User: What is this target, and where does the binder sit on it?

Reply: It is a lipid II-degrading bacteriocin from an unclassified Pseudomonas, and the sequence may be only one domain of it. Such proteins kill bacteria by destroying a building block of the cell wall. The site is mostly helical and greasy, with Phe11, Val14, Leu17, Trp22, Leu76 and Ala124 exposed. Along one edge run polar groups: Ser7, Thr10, Ser12 and Lys15. All structures and binding effects discussed here are computed predictions, not laboratory measurements.

User: These are the sequences I have. The binder is a 65-residue minibinder.
Target: METPKLSGGTFSPVKALAHYLWGKGEKLEVDINTIGLQIREHKLSLLKQTIKSTKSPGTYHLVDPKVAYDTGKDSLISGAYLGRITLHVEGDFTRNQDTSWRFLGTVKAYHDFYDFDKSDRPLALEQLTTAGRALPGKGYEINISGEHKIHLIGKGFQTPNF
Starting binder: MAELQLLLDLPVFVATKSERLRRRFLRFVDRMERNAAKYSDEEELRIRREARAEMEEAAEEEARQ

This is the structural model for those sequences.
Amino acid sequence: METPKLSGGTFSPVKALAHYLWGKGEKLEVDINTIGLQIREHKLSLLKQTIKSTKSPGTYHLVDPKVAYDTGKDSLISGAYLGRITLHVEGDFTRNQDTSWRFLGTVKAYHDFYDFDKSDRPLALEQLTTAGRALPGKGYEINISGEHKIHLIGKGFQTPNF
Amino acid sequence: MAELQLLLDLPVFVATKSERLRRRFLRFVDRMERNAAKYSDEEELRIRREARAEMEEAAEEEARQ
Repeated sequence: METPKLSGGTFSPVKALAHYLWGKGEKLEVDINTIGLQIREHKLSLLKQTIKSTKSPGTYHLVDPKVAYDTGKDSLISGAYLGRITLHVEGDFTRNQDTSWRFLGTVKAYHDFYDFDKSDRPLALEQLTTAGRALPGKGYEINISGEHKIHLIGKGFQTPNF
Repeated sequence: MAELQLLLDLPVFVATKSERLRRRFLRFVDRMERNAAKYSDEEELRIRREARAEMEEAAEEEARQ
């Protein structure tokens, strides 16, 4: 009894749409490390605020339990089958006396849905909105499993958008 | 973007065709997904273009039979 998976390769959007058409609503699995996340401090509001406001050297544990994240900004591939997702970001922020900092974080994702439901739907379904409604497909859950480690570094109190 | 859109149109194209073509297409997709780490981006793009043309040709042959 194998749960089907998306590889994160260039055919994953094709497989995701094929699964909508013929997958009978069964879950798909995605490894969080295959979806091309490019997480930077300016994309994480709690970390951004912490960089701005934390003046004293030390280590501070941060928990941002629900981060709205647009996968399409990082990857046209994963954006085509995931769209916007919700992340859990947790880790340790360290401020040094010379104003340098680091964040050692663990990122997990909540499950997502592949269907025509609302503004969070995958890019592929957005492009198929009219024709897709004529197709006899069935929406399904995408379980995004695993942990994605991030190691961010910087200096000072601003978070420029790179 | 045009190339991603063409790739995404392939399942829609196949959906209007025979069950035999659908099974051939699904086996192809499963193969590409299993081998995703083996191909460079250039090789995957070439394979994608060839697959679309092959599926279109096979569908035309079935329609004539």

Reply: That binder is the first working design. Its helix 1 lies on the greasy patch, helix 2 runs from Trp22 to the serines, and helix 3 reaches Thr10 and Phe11.

User: Please excuse the basic question, but what does Leu7 to Ala on the binder do to affinity for the target?

Reply: Reduces it, by a wide predicted margin, so the working design stays. Leu7, on helix 1, packs against the target's Phe11 and Val14. The model can't place the Ala variant reliably, so its new contacts are unknown. Probably the smaller side chain fills too little of that greasy spot.

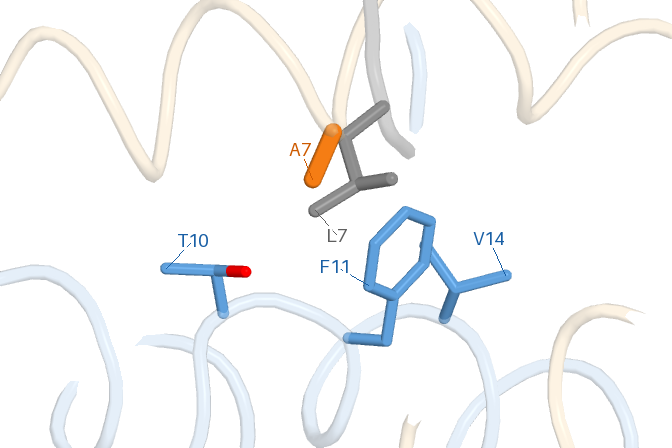
Leu7 to Ala near target Thr10, Phe11 and Val14, with the old side chain gray, the new one orange and the target's residues blue. These views use one predicted model apiece and draw its polar contacts as dashes; the text counts only contacts that most of the models share.

User: Any binding penalty from Glu33 to Tyr, on helix 2?

Reply: Yes, a large predicted penalty; the edit is dropped. Glu33 hydrogen-bonds to the target's Ser7 and Ser12, including their backbones, and lies against Lys15. Tyr33 has no dependable modelled pose. It is bulky and lacks the negative charge, which likely suits this polar, lysine-bearing edge.

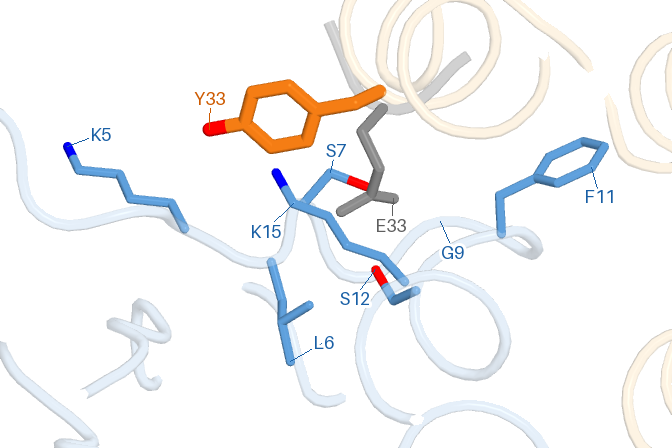
Glu33 to Tyr, laid onto the earlier design's pose, near target Ser7, Phe11, Ser12 and Lys15.

User: Gln is much closer to Glu in shape. Does the Glu33 to Gln variant gain or lose affinity compared with the working design?

Reply: It loses affinity, again heavily by prediction, and the working design is unchanged. Gln is about as large as Glu and still polar, but neutral. With no trustworthy pose, the fate of the serine contacts is unknown; the missing charge is the likeliest reason.

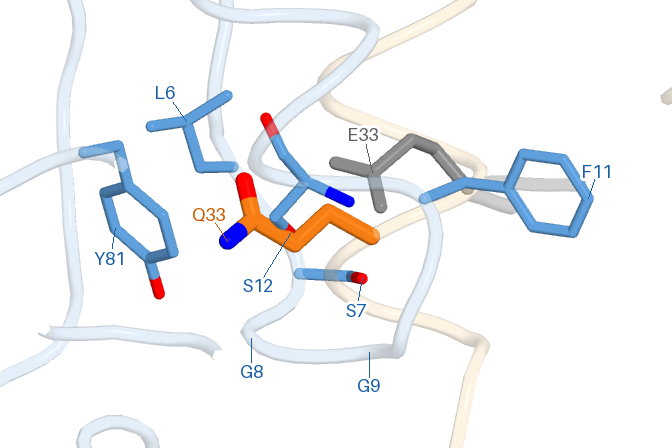
Glu33 to Gln, laid onto the earlier design's pose, near target Ser7, Gly9, Phe11 and Ser12.

User: Does Arg22 to Trp make the binder–target association less stable?

Reply: Yes, it is predicted to become far less stable, so Arg22 stays. This helix 2 residue packs against the target's own Trp22. An aromatic partner might look natural there, yet the model finds no reliable placement for it. Losing the positive charge, or adding bulk, may be to blame.

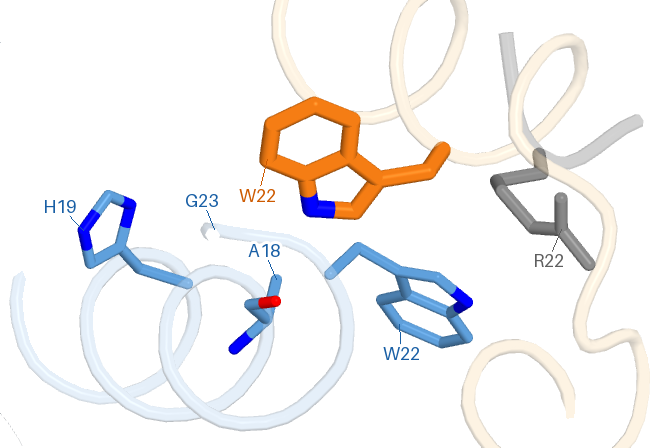
Arg22 to Trp on the binder, near target Ala18, His19 and Trp22.

User: Take three edits together: Val29 to Tyr, Asp30 to Glu and Arg48 to Leu. Does this variant hold on to the target more tightly?

Reply: Seemingly not; its predicted grip loosens, plainly rather than drastically, and the set is rejected. On helix 2, Tyr29 trades Val29's contact with Lys15 for Phe11 and Val14, while Glu30 loses Asp30's salt bridge to Lys15. On helix 3, Leu48 stays on Phe11, as Arg48 did. Elsewhere, Asp41 gains a hydrogen bond to Thr10, but Leu7 leaves Phe11, Leu8 leaves Ala124 and Glu33 no longer packs on Ser7. The lost salt bridge may matter, but the edits can't be judged separately.

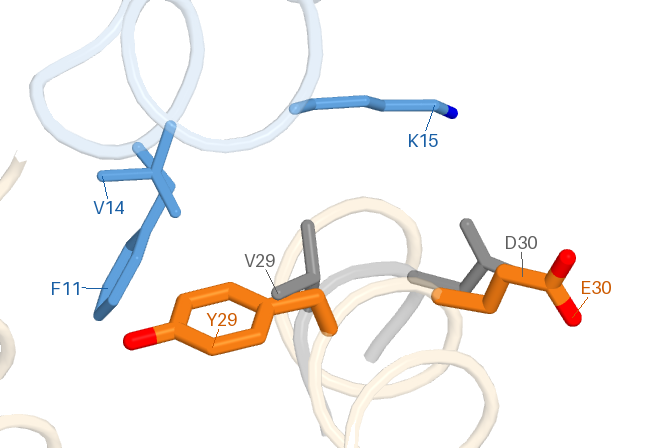
Val29 to Tyr and Asp30 to Glu near target Phe11, Val14 and Lys15.

User: Back to position 33. Is the Glu33 to Leu variant a poorer binder of the target than the working design?

Reply: Yes, a much poorer binder by prediction, and it is set aside. Leu can neither hydrogen-bond to Ser7 and Ser12 through its side chain nor offer Lys15 a negative charge. That probably explains the loss, though the variant's pose is too uncertain to read.

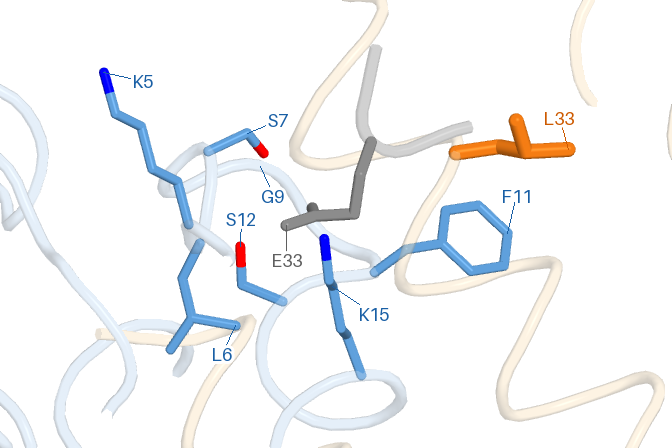
Glu33 to Leu, laid onto the earlier design's pose, near target Ser7, Phe11, Ser12 and Lys15.

User: What does Glu33 to Met, a longer and more flexible greasy side chain, do to affinity for the target?

Reply: Reduces it, strongly, in the prediction; Glu33 remains. Met is neutral like the other replacements so far, and suits a polar edge poorly. No settled pose emerges to show what it touches.

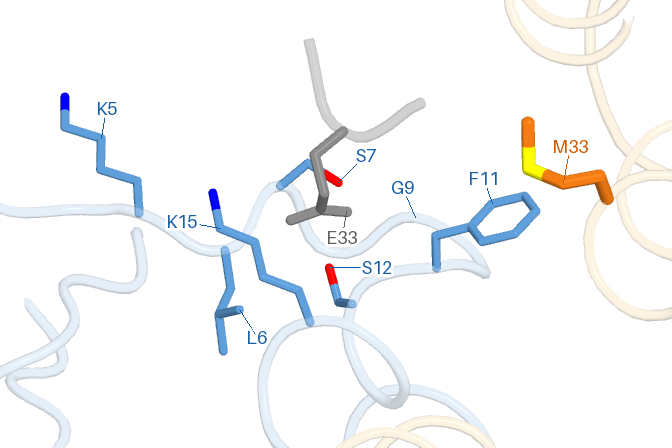
Glu33 to Met, laid onto the earlier design's pose, near target Ser7, Phe11, Ser12 and Lys15.

User: Any binding penalty from Val29 to Ser, Glu33 to Tyr and Ala36 to Asn, made together?

Reply: Yes, a large predicted one, so none is kept. Val29 packs on Lys15, Glu33 bonds to the two serines, and Ala36, in the loop after helix 2, makes only fleeting contact with Ser7 and Gly9. The new contacts can't be read with confidence. Glu33 to Tyr is already very costly alone, so what the other two add is unclear.

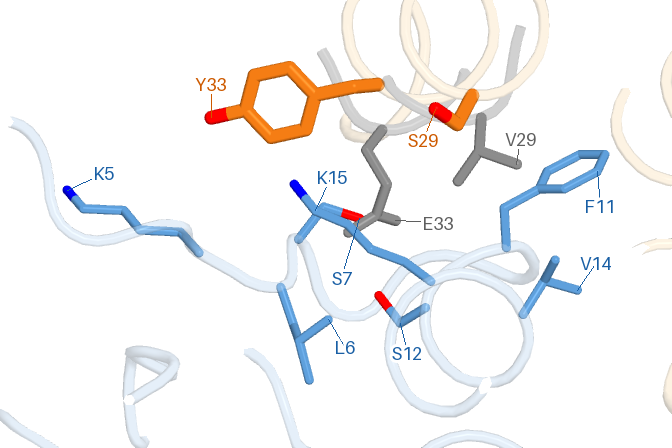
Val29 to Ser and Glu33 to Tyr, laid onto the earlier design's pose, near target Ser7, Ser12, Val14 and Lys15.

User: On helix 3, does the Glu44 to Leu variant gain or lose affinity compared with the working design?

Reply: It loses affinity, a plain predicted loss, and Glu44 stays. Glu44 hydrogen-bonds to Thr10, backbone included, and packs against it. Leu's side chain can't form such bonds, which likely accounts for the drop, although its own pose is unresolved.

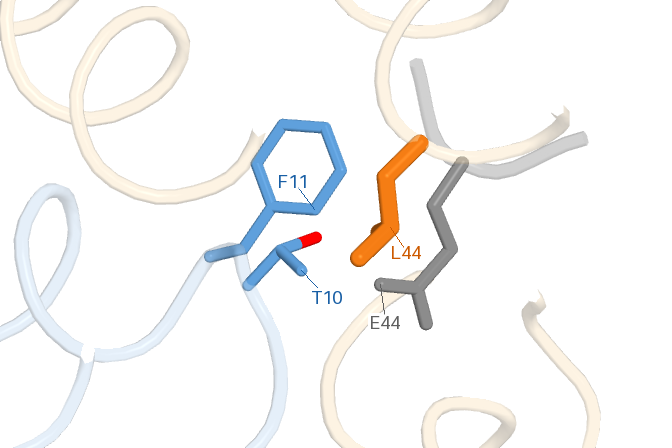
Glu44 to Leu, laid onto the earlier design's pose, near target Thr10 and Phe11.

User: Does Glu33 to Asn, small and polar, make the association less stable?

Reply: Yes, much less stable, as predicted, and the working design stands. Asn is polar but shorter than Glu and uncharged. Like Gln, it suggests that polarity alone is not enough here. The model gives no firm contacts for it.

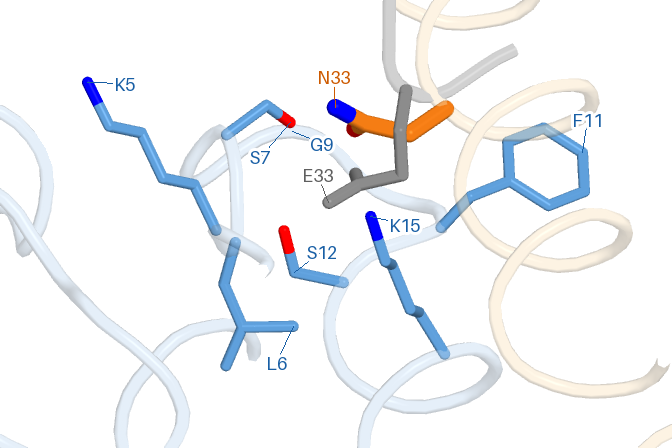
Glu33 to Asn, laid onto the earlier design's pose, near target Ser7, Phe11, Ser12 and Lys15.

User: Now Leu7 to Ser, Leu26 to Tyr and Met32 to Val in one variant. Does it hold on to the target more tightly?

Reply: Seemingly not; its predicted grip loosens greatly, and the set is discarded. Leu7 covers Phe11 and Val14, Leu26 packs on Trp22, and Met32 packs on Phe11. All three greasy contacts are disturbed at once, and no replacement has a dependable pose. The blame can't be divided among them.

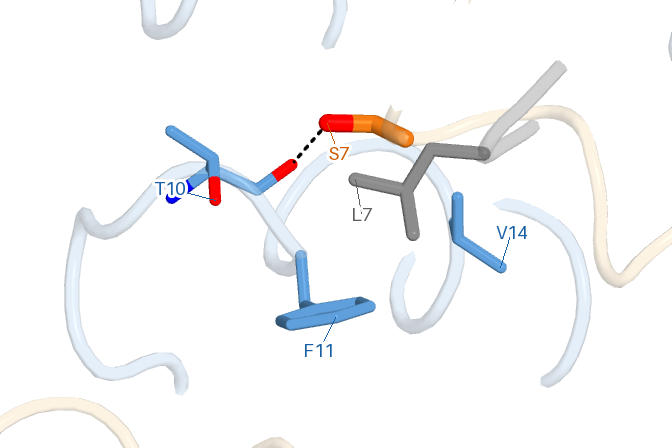
Leu7 to Ser near target Thr10, Phe11 and Val14.

User: Is the Met1 to Asp variant a poorer binder of the target than the working design?

Reply: No, it is a far better binder by prediction, and it becomes the working design. Residue 1, in the loop before helix 1, packs on Leu76 both before and after the edit. Val12 also gains contact with Gly132. These changes are too modest to explain so large a gain.

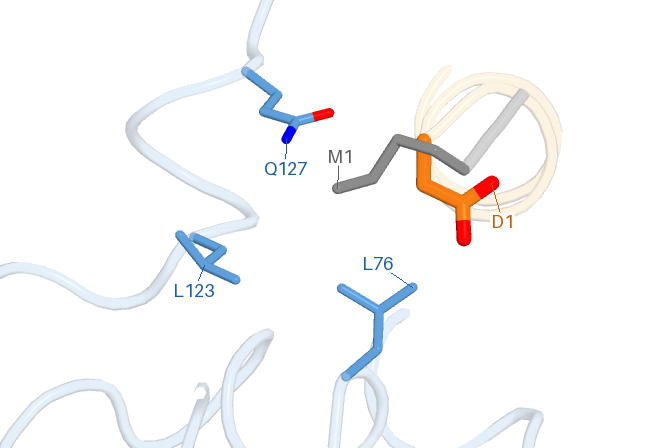
Met1 to Asp near target Leu76, Leu123 and Gln127.

User: With Asp1 in place, what does Pro11 to Ala do to affinity for the target?

Reply: Reduces it, by a large predicted margin, so Pro11 is retained. Pro11, on helix 1, packs on Val14 and Leu17; Ala11 keeps only Leu17. Leu8 gains Val14 and Glu33 gains Phe11, but Asp1 loses Leu76. The smaller side chain probably covers less of the greasy surface.

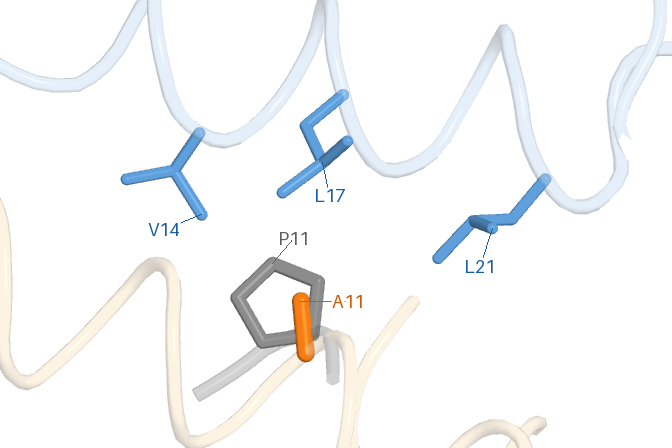
Pro11 to Ala near target Val14, Leu17 and Leu21.

User: Any binding penalty from Glu3 to Leu, near the start of helix 1?

Reply: Yes, a large predicted penalty; the edit is not kept. Glu3 has no lasting contact with the target, and Leu3 only brushes Thr10. Leu4 gains Gln127, while Asp1 loses Leu76 and Leu7 loses Phe11. Those losses fit the result, but don't prove its cause.

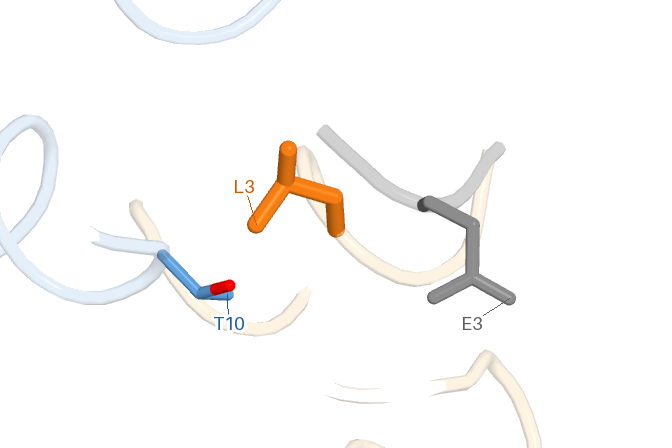
Glu3 to Leu near target Thr10.

User: Does the Pro11 to Glu variant gain or lose affinity compared with the working design?

Reply: It loses affinity, heavily by prediction, and Pro11 stays again. The edit puts a charge where Pro11 meets Val14 and Leu17, a poor match for greasy neighbours. The variant's actual contacts remain uncertain.

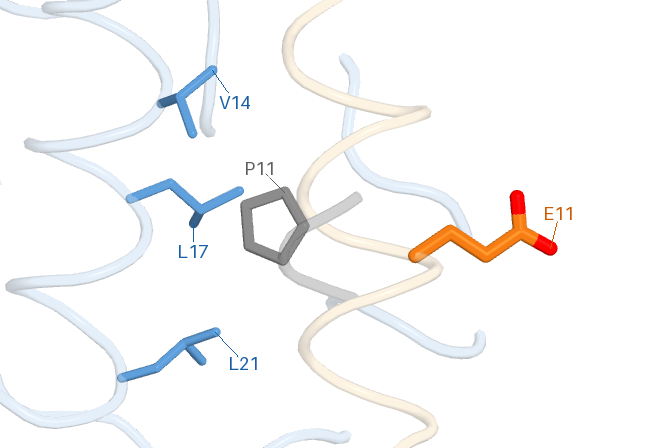
Pro11 to Glu, laid onto the earlier design's pose, near target Val14, Leu17 and Leu21.

User: Does Ala37 to Gly, in the loop between helices 2 and 3, make the association less stable?

Reply: No, association is predicted to become more stable, a plain gain, and Gly37 joins the working design. Neither residue has a steady contact with the target, so the contacts don't explain the improvement. Glycine's extra flexibility may suit the loop, but that is a guess.

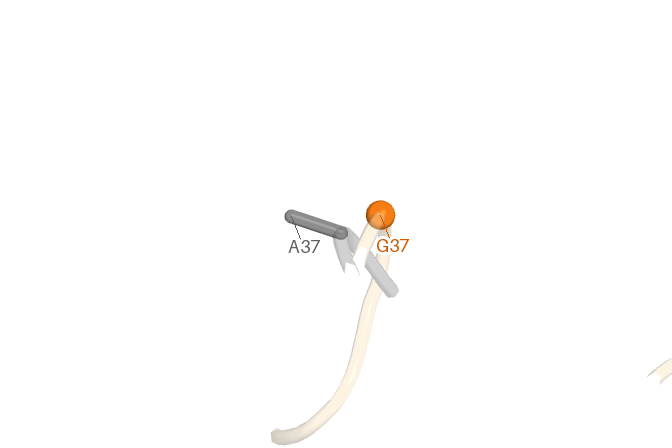
Ala37 to Gly, with no target residue close enough to be drawn.

User: Next, Leu6 to Glu, Leu7 to Ala and Arg48 to Leu together. Does this variant hold on to the target more tightly?

Reply: Seemingly yes, a plain predicted gain, so all three are carried forward. Residue 6 has no steady target contact before or after. Ala7 merely grazes Val14, giving up Phe11, while Leu48 still packs on Phe11. Leu4 and Leu8 both gain Leu123, though Leu8 leaves Ala124 and Val12 leaves Gly132. Gln5 swaps a hydrogen bond to Gln127's backbone for one to Glu126. Leu7 to Ala alone is very costly in the starting design, so its effect seems to depend on context. Which edit helps here is unknown.

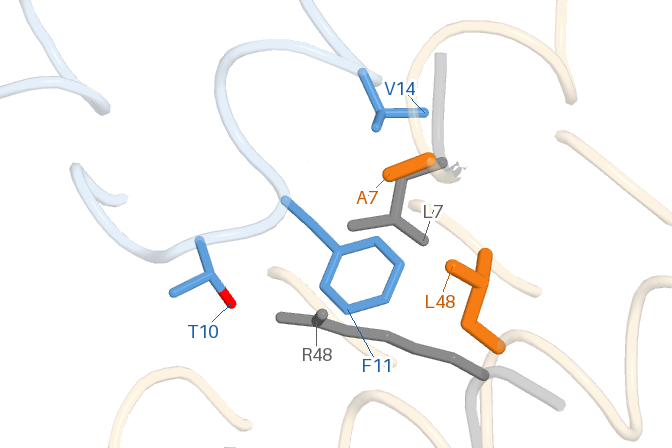
Leu7 to Ala and Arg48 to Leu near target Thr10, Phe11 and Val14.

User: Is the Met32 to Phe variant a poorer binder of the target than the working design?

Reply: Yes, a far poorer binder by prediction, so Met32 stays. Phe32 still packs on Phe11. Asp41 gains contact with Thr10, and Glu44 bonds to Thr10's backbone, but Phe25 loses Ala18 and Glu33 no longer packs on Ser12. The bulkier, stiffer ring may disturb its neighbours.

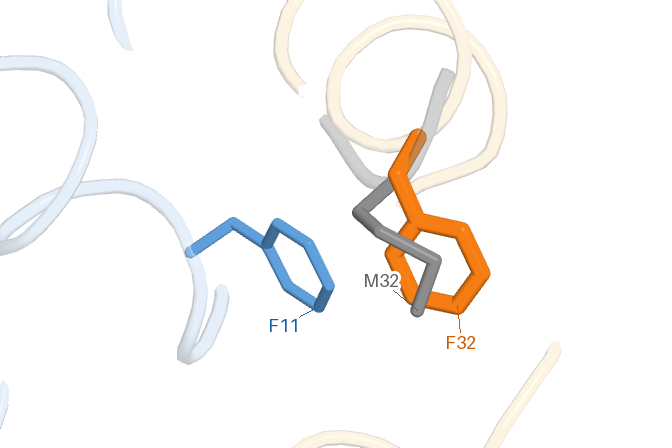
Met32 to Phe near target Phe11.

User: Which design is best overall, then?

Reply: The working design as it now stands, predicted to bind far better than the start. It carries Met1 to Asp, Leu6 to Glu, Leu7 to Ala, Ala37 to Gly and Arg48 to Leu.
Best design: DAELQEALDLPVFVATKSERLRRRFLRFVDRMERNAGKYSDEEELRILREARAEMEEAAEEEARQ

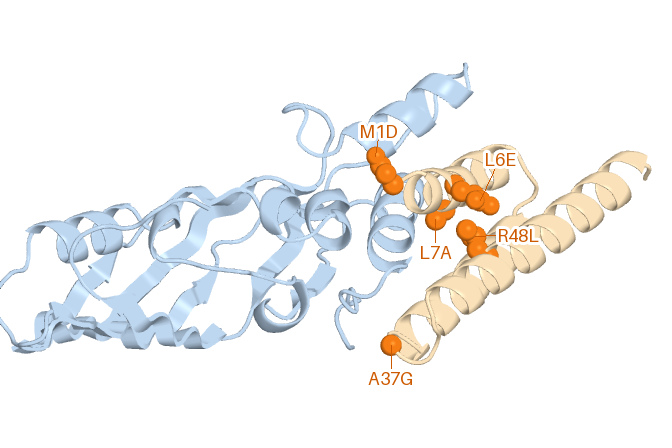
The whole complex, with the target pale blue, the binder pale orange and the side chains that differ from the start shown as orange spheres.

User: So what does this target want from a binder?

Reply: The predictions favor a greasy helix 1 over the target's helices: Leu4 and Leu8 reaching Leu123, Pro11 on Val14, Leu17 and Trp22, and Val12 by Leu128. Pro11 tolerates neither a smaller Ala nor a charged Glu. On helix 2, Arg22, Phe25 and Leu26 gather around Trp22, and Met32 meets Phe11; extra aromatic bulk at 22 or 32 is best avoided.

The polar edge asks for acids. Glu33 serves Ser7, Ser12 and Lys15, and every neutral replacement tried there is predicted to be very costly. Glu44 serves Thr10, and Leu is a poor substitute. Asp30 pairs with Lys15, though it changes only within a losing set, so its own worth is less certain.

Some lessons lie beyond the contacts. Asp at position 1 and Gly at 37 are favored for unclear reasons, and Leu at position 3 is disfavored. Ala7 looks acceptable only alongside the other edits of the best design, and Leu48 appears in both a losing and a winning set, so neither makes a general rule.